The target was the HTH-type transcriptional repressor SmtB from Bacteroidota.

Target sequence: MGITKTTGFSEEVNTMAETLKALGHPARLSIMHYLANSPSCICNDIVLELPLAQPTISRHLSELKKVGLIQGEISGKNICYCINLQKWQEVLQYLDMITASLSNTKKC

Starting minibinder sequence: SARTVRRYRRMSPRERAPFLDIARYALELMRMDLAAGEIANTPAAQARLRRDIRQMERLIRRLEAANQ

The two are predicted to dock like this:
């Protein structure tokens, strides 16, 4: 499968852009909030018992998993999704880098 | 569905609580998808999602009634 090249940007910038694009949807931000504030993960066995909602939930989880913001954890015989803290910290560090640069430039 | 409600009635209270929570949350995600219009981006897809939302609302009311 061919990879569509983005014009002139570094791999780091392109990867972060894809990550932020996955996060930049109200439903997917809502999933991150749910996972951060809930004592339970979103387990696939419960999703499968809700066939009316399954396409919606699975699509959003797949988008987050594709960029590594969530990951599957095995819990008994089920796969449950939770936040990938390392990937989340990478996003924060990237944004902090931009913030740190502001101290050396014109403020708005 | 009637099958989902029958299965829910067999669950212990410990099993019911997370199931109902995720069902309610799933409904909110479906509503967000409808409002955003990115995934359901044709009139036919929007009509299907609206119908599924109504059916999910009915399911949740039946699950809540089963808790009595």
């Amino acid at each position: 499968m061919g990879i569509t090249k983005t014009t002139g940007f570094s791999e780091e910038v392109n990867t972060m852009a894809e990550t932020l694009k996955a996060l930049g949807h109200p439903a997917r931000l809502s999933i991150m909030h749910y996972l951060a504030n809930s004592p339970s993960c979103i387990c696939n066995d419960i999703v499968l018992e809700l066939p009316l909602a399954q396409p919606t939930i699975s699509r959003h989880l797949s988008e987050l998993k594709k960029v590594g913001l969530i990951q599957g954890e095995i819990s008994g015989k089920n796969i449950c999704y939770c936040i990938n803290l390392q990937k989340w910290q990478e996003v924060l560090q990237y944004l902090d880098m931009i913030t740190a640069s502001l101290s050396n430039t014109k403020k708005c | 569905s009637a099958r989902t409600v029958r299965r829910y009635r067999r669950m212990s209270p410990r099993e019911r609580a997370p199931f109902l929570d995720i069902a309610r949350y799933a409904l909110e995600l479906m509503r967000m998808d409808l409002a955003a219009g990115e995934i359901a981006n044709t009139p036919a897809a929007q009509a299907r999602l609206r119908r599924d939302i109504r059916q999910m609302e009915r399911l949740i009311r039946r699950l809540e009634a089963a808790n009595q």

Nothing was measured in the lab: the structures and the effect of every swap were computed predictions.

The first variant, F19W, left predicted binding about the same. The binder's Phe19, on helix 2, lay against the target's Ile46, Glu49 and Leu50, and tryptophan kept those partners, while binder Met56 lost touch with target Ala53. The site appeared to accept a larger aromatic ring without rewarding it. The starting design remained the incumbent.

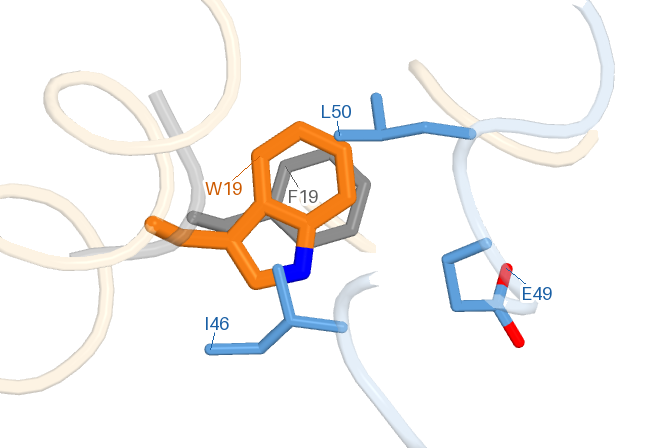
F19W beside target Ile46, Glu49 and Leu50, with the old side chain in gray, the new one in orange and the target's residues in blue. The close-ups each come from a single predicted structure, whose polar contacts are dashed; the text follows the consensus of the predictions, so the two can differ.

A23L, a turn further along helix 2, was computed to be unfavorable. The binder's Ala23 had rested its methyl group on target Leu50, and with leucine there the binder could not be placed reliably. A shortage of room was a plausible cause, though there were no dependable new contacts to confirm it. Alanine stayed.

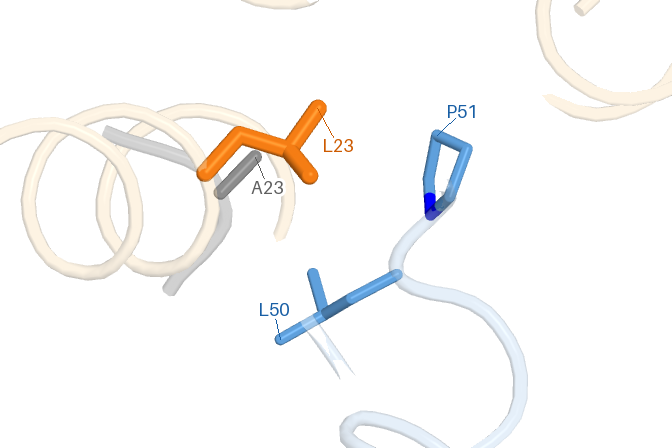
A23L shown with Leu50 and Pro51 of the target.

With I22S, predicted binding was weaker. Ile22, also on the binder's helix 2, had made a hydrophobic contact with target Ile46, and the serine variant gave no trustworthy bound arrangement. A short, polar side chain would presumably cover that nonpolar surface poorly. The swap was dropped.

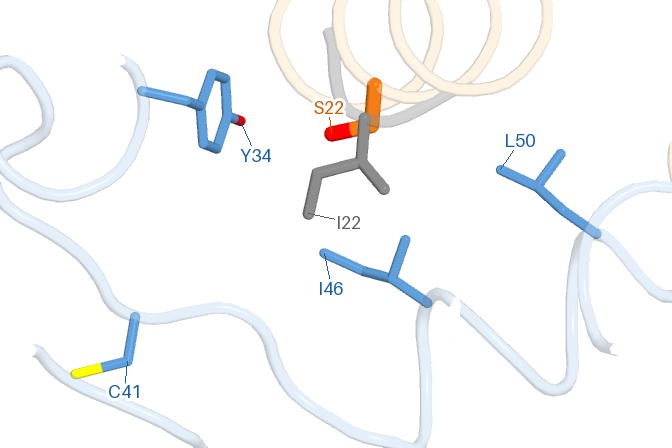
I22S near the target's Tyr34, Cys41, Ile46 and Leu50.

M32I was predicted to stabilize the complex greatly. Toward the end of helix 2, the binder's Met32 had touched target Ala27 and Ser30, whereas isoleucine sat against Pro26 and Ala27. Elsewhere, binder Ile22 gained target Tyr34 and Ile42, and binder Met56 lost target Ala53. A compact, branched side chain may have fitted the small proline and alanine surface better than flexible methionine, helping the rest of the helix settle. This variant became the incumbent.

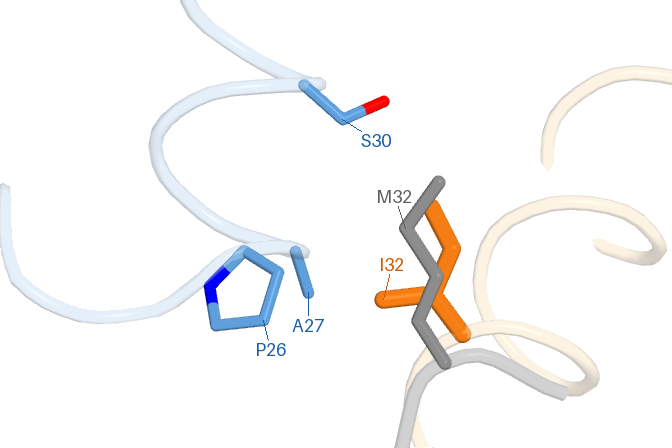
M32I with the target's Pro26, Ala27 and Ser30.

The modelled interaction got weaker with F19K. Lysine formed a salt bridge to target Glu49 but gave up the ring's packing against Ile46, Glu49 and Leu50. Packing also disappeared between binder Arg7 and target Glu49, binder Ile22 and target Ile42, and binder Tyr25 and target Ile31. The new charge pair apparently could not repay the lost nonpolar coverage, and Phe19 was kept.

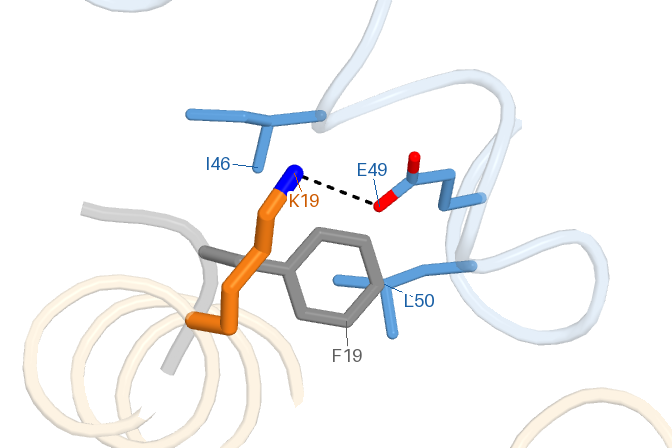
F19K alongside target residues Ile46, Glu49 and Leu50.

L29V+M56Y was computed to be highly unfavorable. In the incumbent, Leu29 on helix 2 met target Ala27 and Ile31, and Met56 on helix 3 met target Leu52. No reliable placement emerged for the variant. Valine may have been too short, or tyrosine too bulky, but neither swap was tried alone, so the blame could not be divided. Both were discarded.

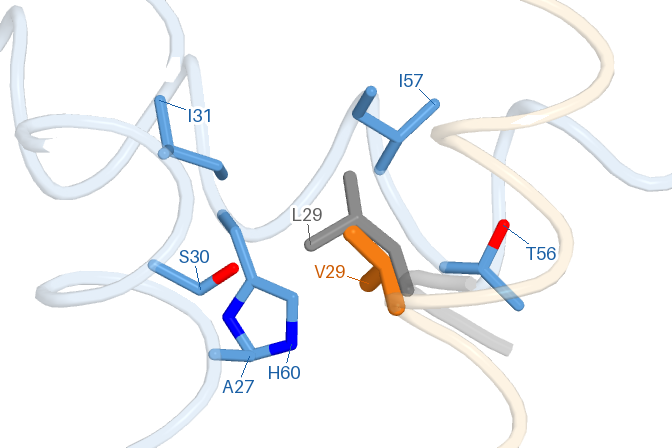
L29V among the target's Ala27, Ser30, Ile31, Thr56, Ile57 and His60.

I22E made predicted binding much weaker. The incumbent's Ile22 touched target Tyr34, Ile42 and Ile46, of which glutamate retained only Ile46. Binder Phe19 also came away from target Leu50, and binder Ala26 from target Ile57. Putting a carboxylate in a hydrophobic patch usually carries a desolvation cost, and together with the serine result this suggested that position 22 needed to be nonpolar. The incumbent stood.

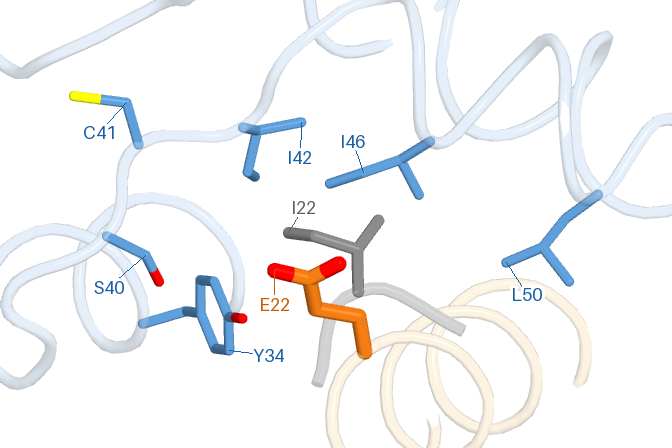
I22E with Tyr34, Ser40, Cys41, Ile42, Ile46 and Leu50 of the target.

D21F was predicted to destabilize the complex. Asp21, on the binder's helix 2, had only grazed target Tyr34 and Ser40. Phenylalanine made fuller contact with Tyr34, but binder Ile22 lost target Ile42 and binder Asp52 lost target Leu52. The added ring at the rim seemed to come at the expense of packing elsewhere, and it was not carried forward.

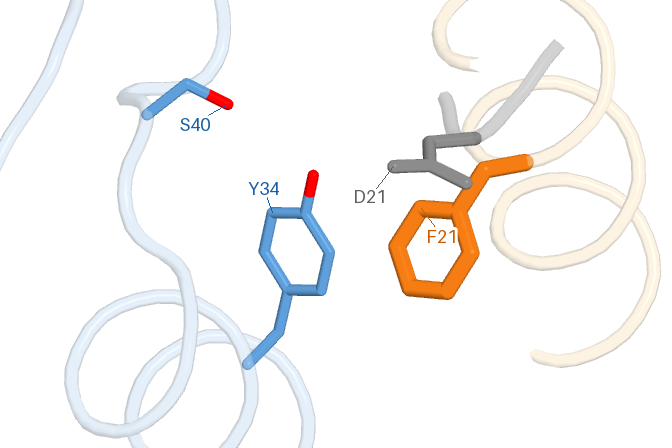
D21F next to target Tyr34 and Ser40.

For F19W+I22V, the modelled interaction got far weaker. The binder's Trp19 touched target Glu49 and Leu50 but lacked phenylalanine's contact with Ile46. Binder Val22 reached only target Ile46, leaving Tyr34 and Ile42. Since F19W alone had been neutral, suspicion fell on the shorter valine, although that earlier comparison predated M32I and the two swaps could have acted together. Neither was kept.

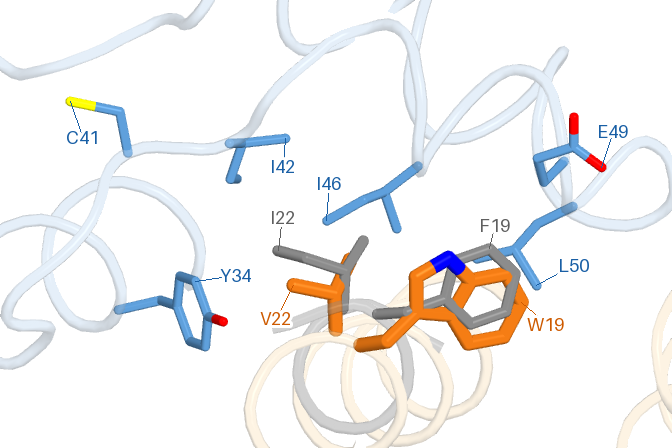
F19W+I22V with the target's Tyr34, Cys41, Ile42, Ile46, Glu49 and Leu50.

With Y25F, predicted binding was stronger. In the middle of helix 2, the binder's Tyr25 had hydrogen bonded to target Ser30 and to the backbone of Ser30 and Ile31, while lying against both residues and Tyr34. Phenylalanine gave up the hydrogen bonds, kept the packing and added target Ile42. Binder Met56 regained target Ala53, while binder Ile22 lost target Tyr34 and Ile42. The hydroxyl's bonds may not have covered the cost of burying it in largely nonpolar surroundings. The new incumbent carried Y25F+M32I.

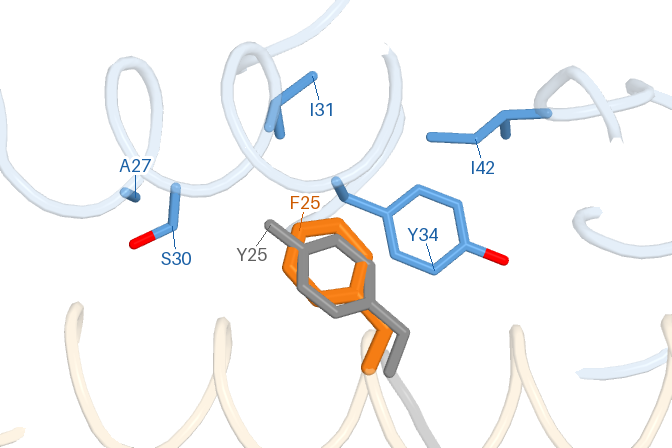
Y25F shown with target Ala27, Ser30, Ile31, Tyr34 and Ile42.

D33I was predicted to destabilize the complex severely. Asp33, late in the binder's helix 2, had leaned on target His60 and formed a hydrogen bond with it. Isoleucine touched target Ala27 and Thr56 instead. Binder Ile22 recovered target Tyr34, but the binder's Met30, Ile39 and Met56 lost the target's Thr56, Arg59 and Ala53, respectively. Unlike the hydroxyl at position 25, this polar group appeared to be an anchor that nonpolar contact could not replace. Aspartate stayed.

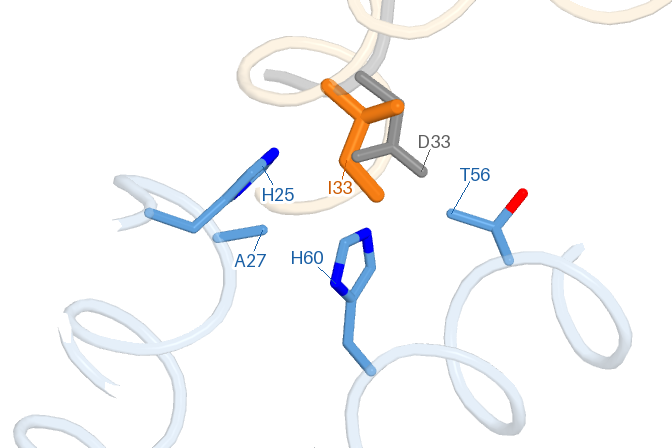
D33I near His25, Ala27, Thr56 and His60 of the target.

L29Q+M30I gave much weaker predicted binding. Binder position 29 moved from target Ala27 and Ile31 to Thr56, and position 30 from target Ala53 and Thr56 to Leu52, as the whole binder shifted. Its Thr4, Met11 and Arg14 found the target's Glu49, Tyr34 and Asn37, respectively, while its Asp21 left target Tyr34 and its Phe25 left target Ser30. A polar glutamine or a branched isoleucine could each have unseated the middle of helix 2, and their effects were not separated. The incumbent was unchanged.

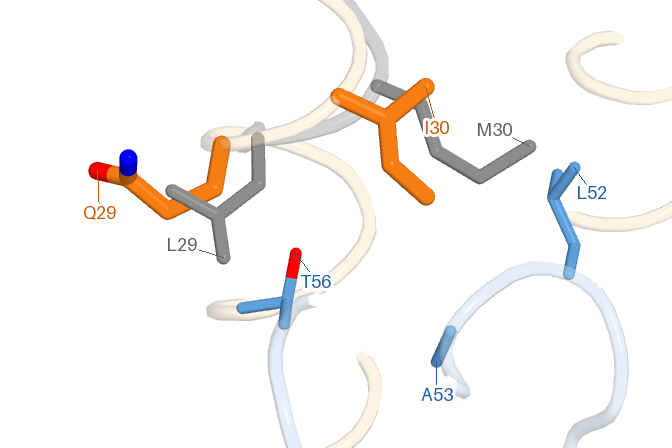
L29Q+M30I with target Leu52, Ala53 and Thr56, the old binder overlaid on the new pose.

I32F was computed to be strongly unfavorable. Phenylalanine touched the same target residues as the binder's Ile32, namely Pro26 and Ala27, so the contacts did not explain the drop. Because isoleucine had also outperformed methionine, a compact shape probably mattered more here than hydrophobic bulk. Isoleucine was retained.

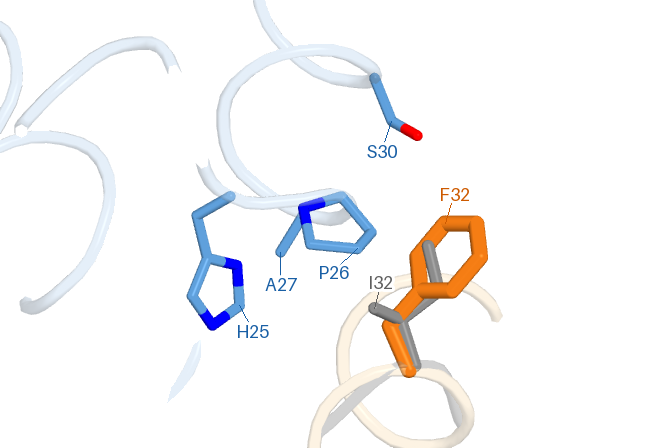
I32F beside the target's His25, Pro26, Ala27 and Ser30.

The modelled interaction got stronger with I22F+A36T. The incumbent's Ile22 touched only target Ile46, whereas phenylalanine spread across Tyr34, Ile42, Ile46, Val47, Leu50 and Ile57. At the end of helix 2, binder Ala36 had just brushed target His25, and threonine settled against target Pro26. Binder Asp21 lost its hydrogen bond and packing with target Tyr34, and binder Glu38 its hydrogen bond to target His25. Better filling of the hydrophobic patch would fit the poor showing of serine, glutamate and valine at position 22, but neither swap was isolated. Both passed into the incumbent.

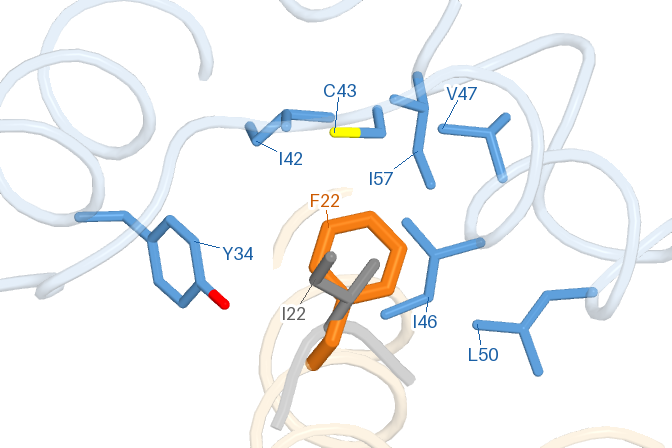
I22F among target Tyr34, Ile42, Cys43, Ile46, Val47, Leu50 and Ile57.

A23L, tried on this incumbent, was predicted to destabilize the complex greatly. Leucine touched target Leu50 as alanine had, but binder Phe19 lost target Glu49 and binder Met56 lost target Leu50. The longer side chain found no new partner and seemed to push its neighbors off the target, consistent with the crowding suspected in the starting design. The swap was rejected.

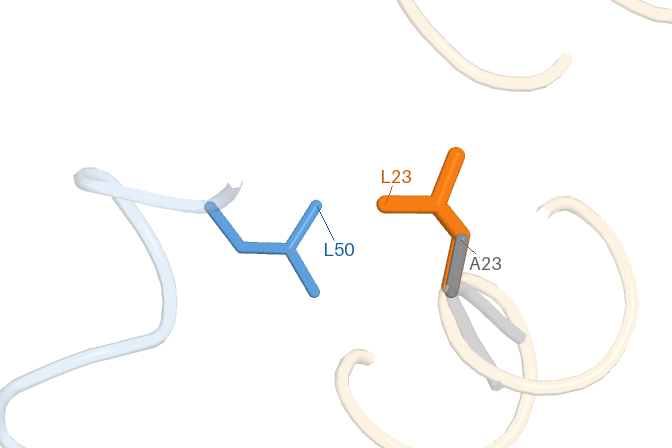
A23L with the target's Leu50.

For L29Y+I32D, predicted binding was far weaker. The binder's Leu29 had covered target Ala27 and Ile31, and its Ile32 target Pro26 and Ala27. The variant's position on the target was too uncertain to read contacts from. A large ring at one site and a charge at the other could each have disturbed this small nonpolar surface, and neither swap was adopted.

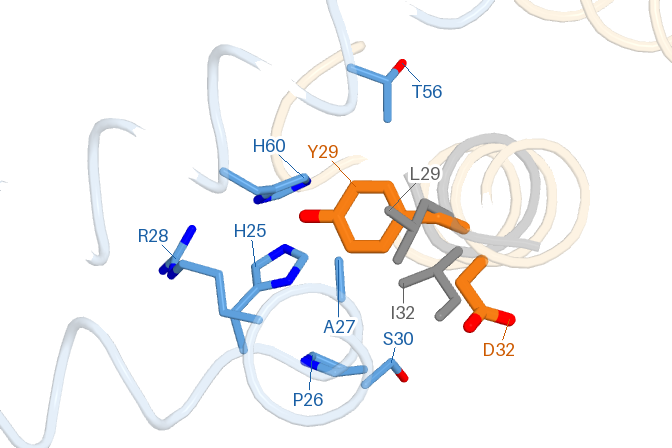
L29Y+I32D overlaid on the earlier design's pose, with target His25, Pro26, Ala27, Arg28, Ser30, Thr56 and His60.

The best design overall was I22F+Y25F+M32I+A36T, with a confidently modelled interface and much stronger predicted binding than the start.

Final sequence: SARTVRRYRRMSPRERAPFLDFARFALELMRIDLATGEIANTPAAQARLRRDIRQMERLIRRLEAANQ

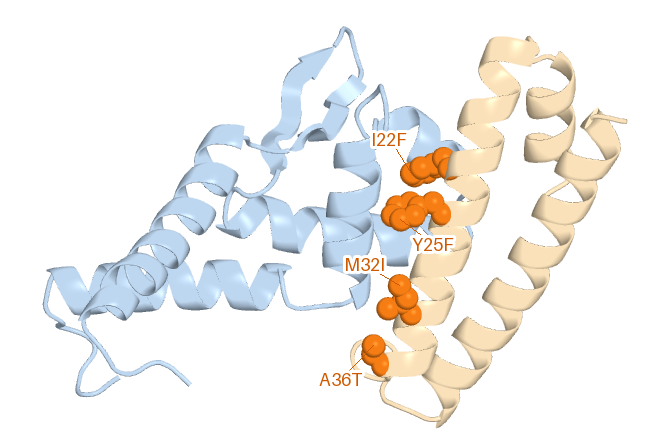
The whole final complex, with the target in pale blue, the binder in pale orange and the side chains that differ from the start as orange spheres.

The predictions favored a binder whose helix 2 presented a mostly hydrophobic face, sized to each site. Phenylalanine suited binder positions 19, 22 and 25, facing the target surface around Ile31, Tyr34, Ile42, Ile46 and Leu50. Position 23 did best as a small alanine against target Leu50, and position 32 as a compact isoleucine on target Pro26 and Ala27. Binder Asp33 supplied the hydrogen bond worth preserving, to target His60. The binder's Leu29, Met30 and Thr36 added packing but, like Phe22, were judged only in paired swaps. On the flanks, binder Arg7 formed a salt bridge with target Glu49, and helix 3 covered target Leu50 and Leu52.

The predictions disfavored lysine at binder position 19, polar or charged residues at 22, extra bulk at 23, an aromatic ring at 21 or 32, and a hydrophobic replacement at 33. Overall, they rewarded nonpolar side chains that fitted the available space while leaving the bond to target His60 intact.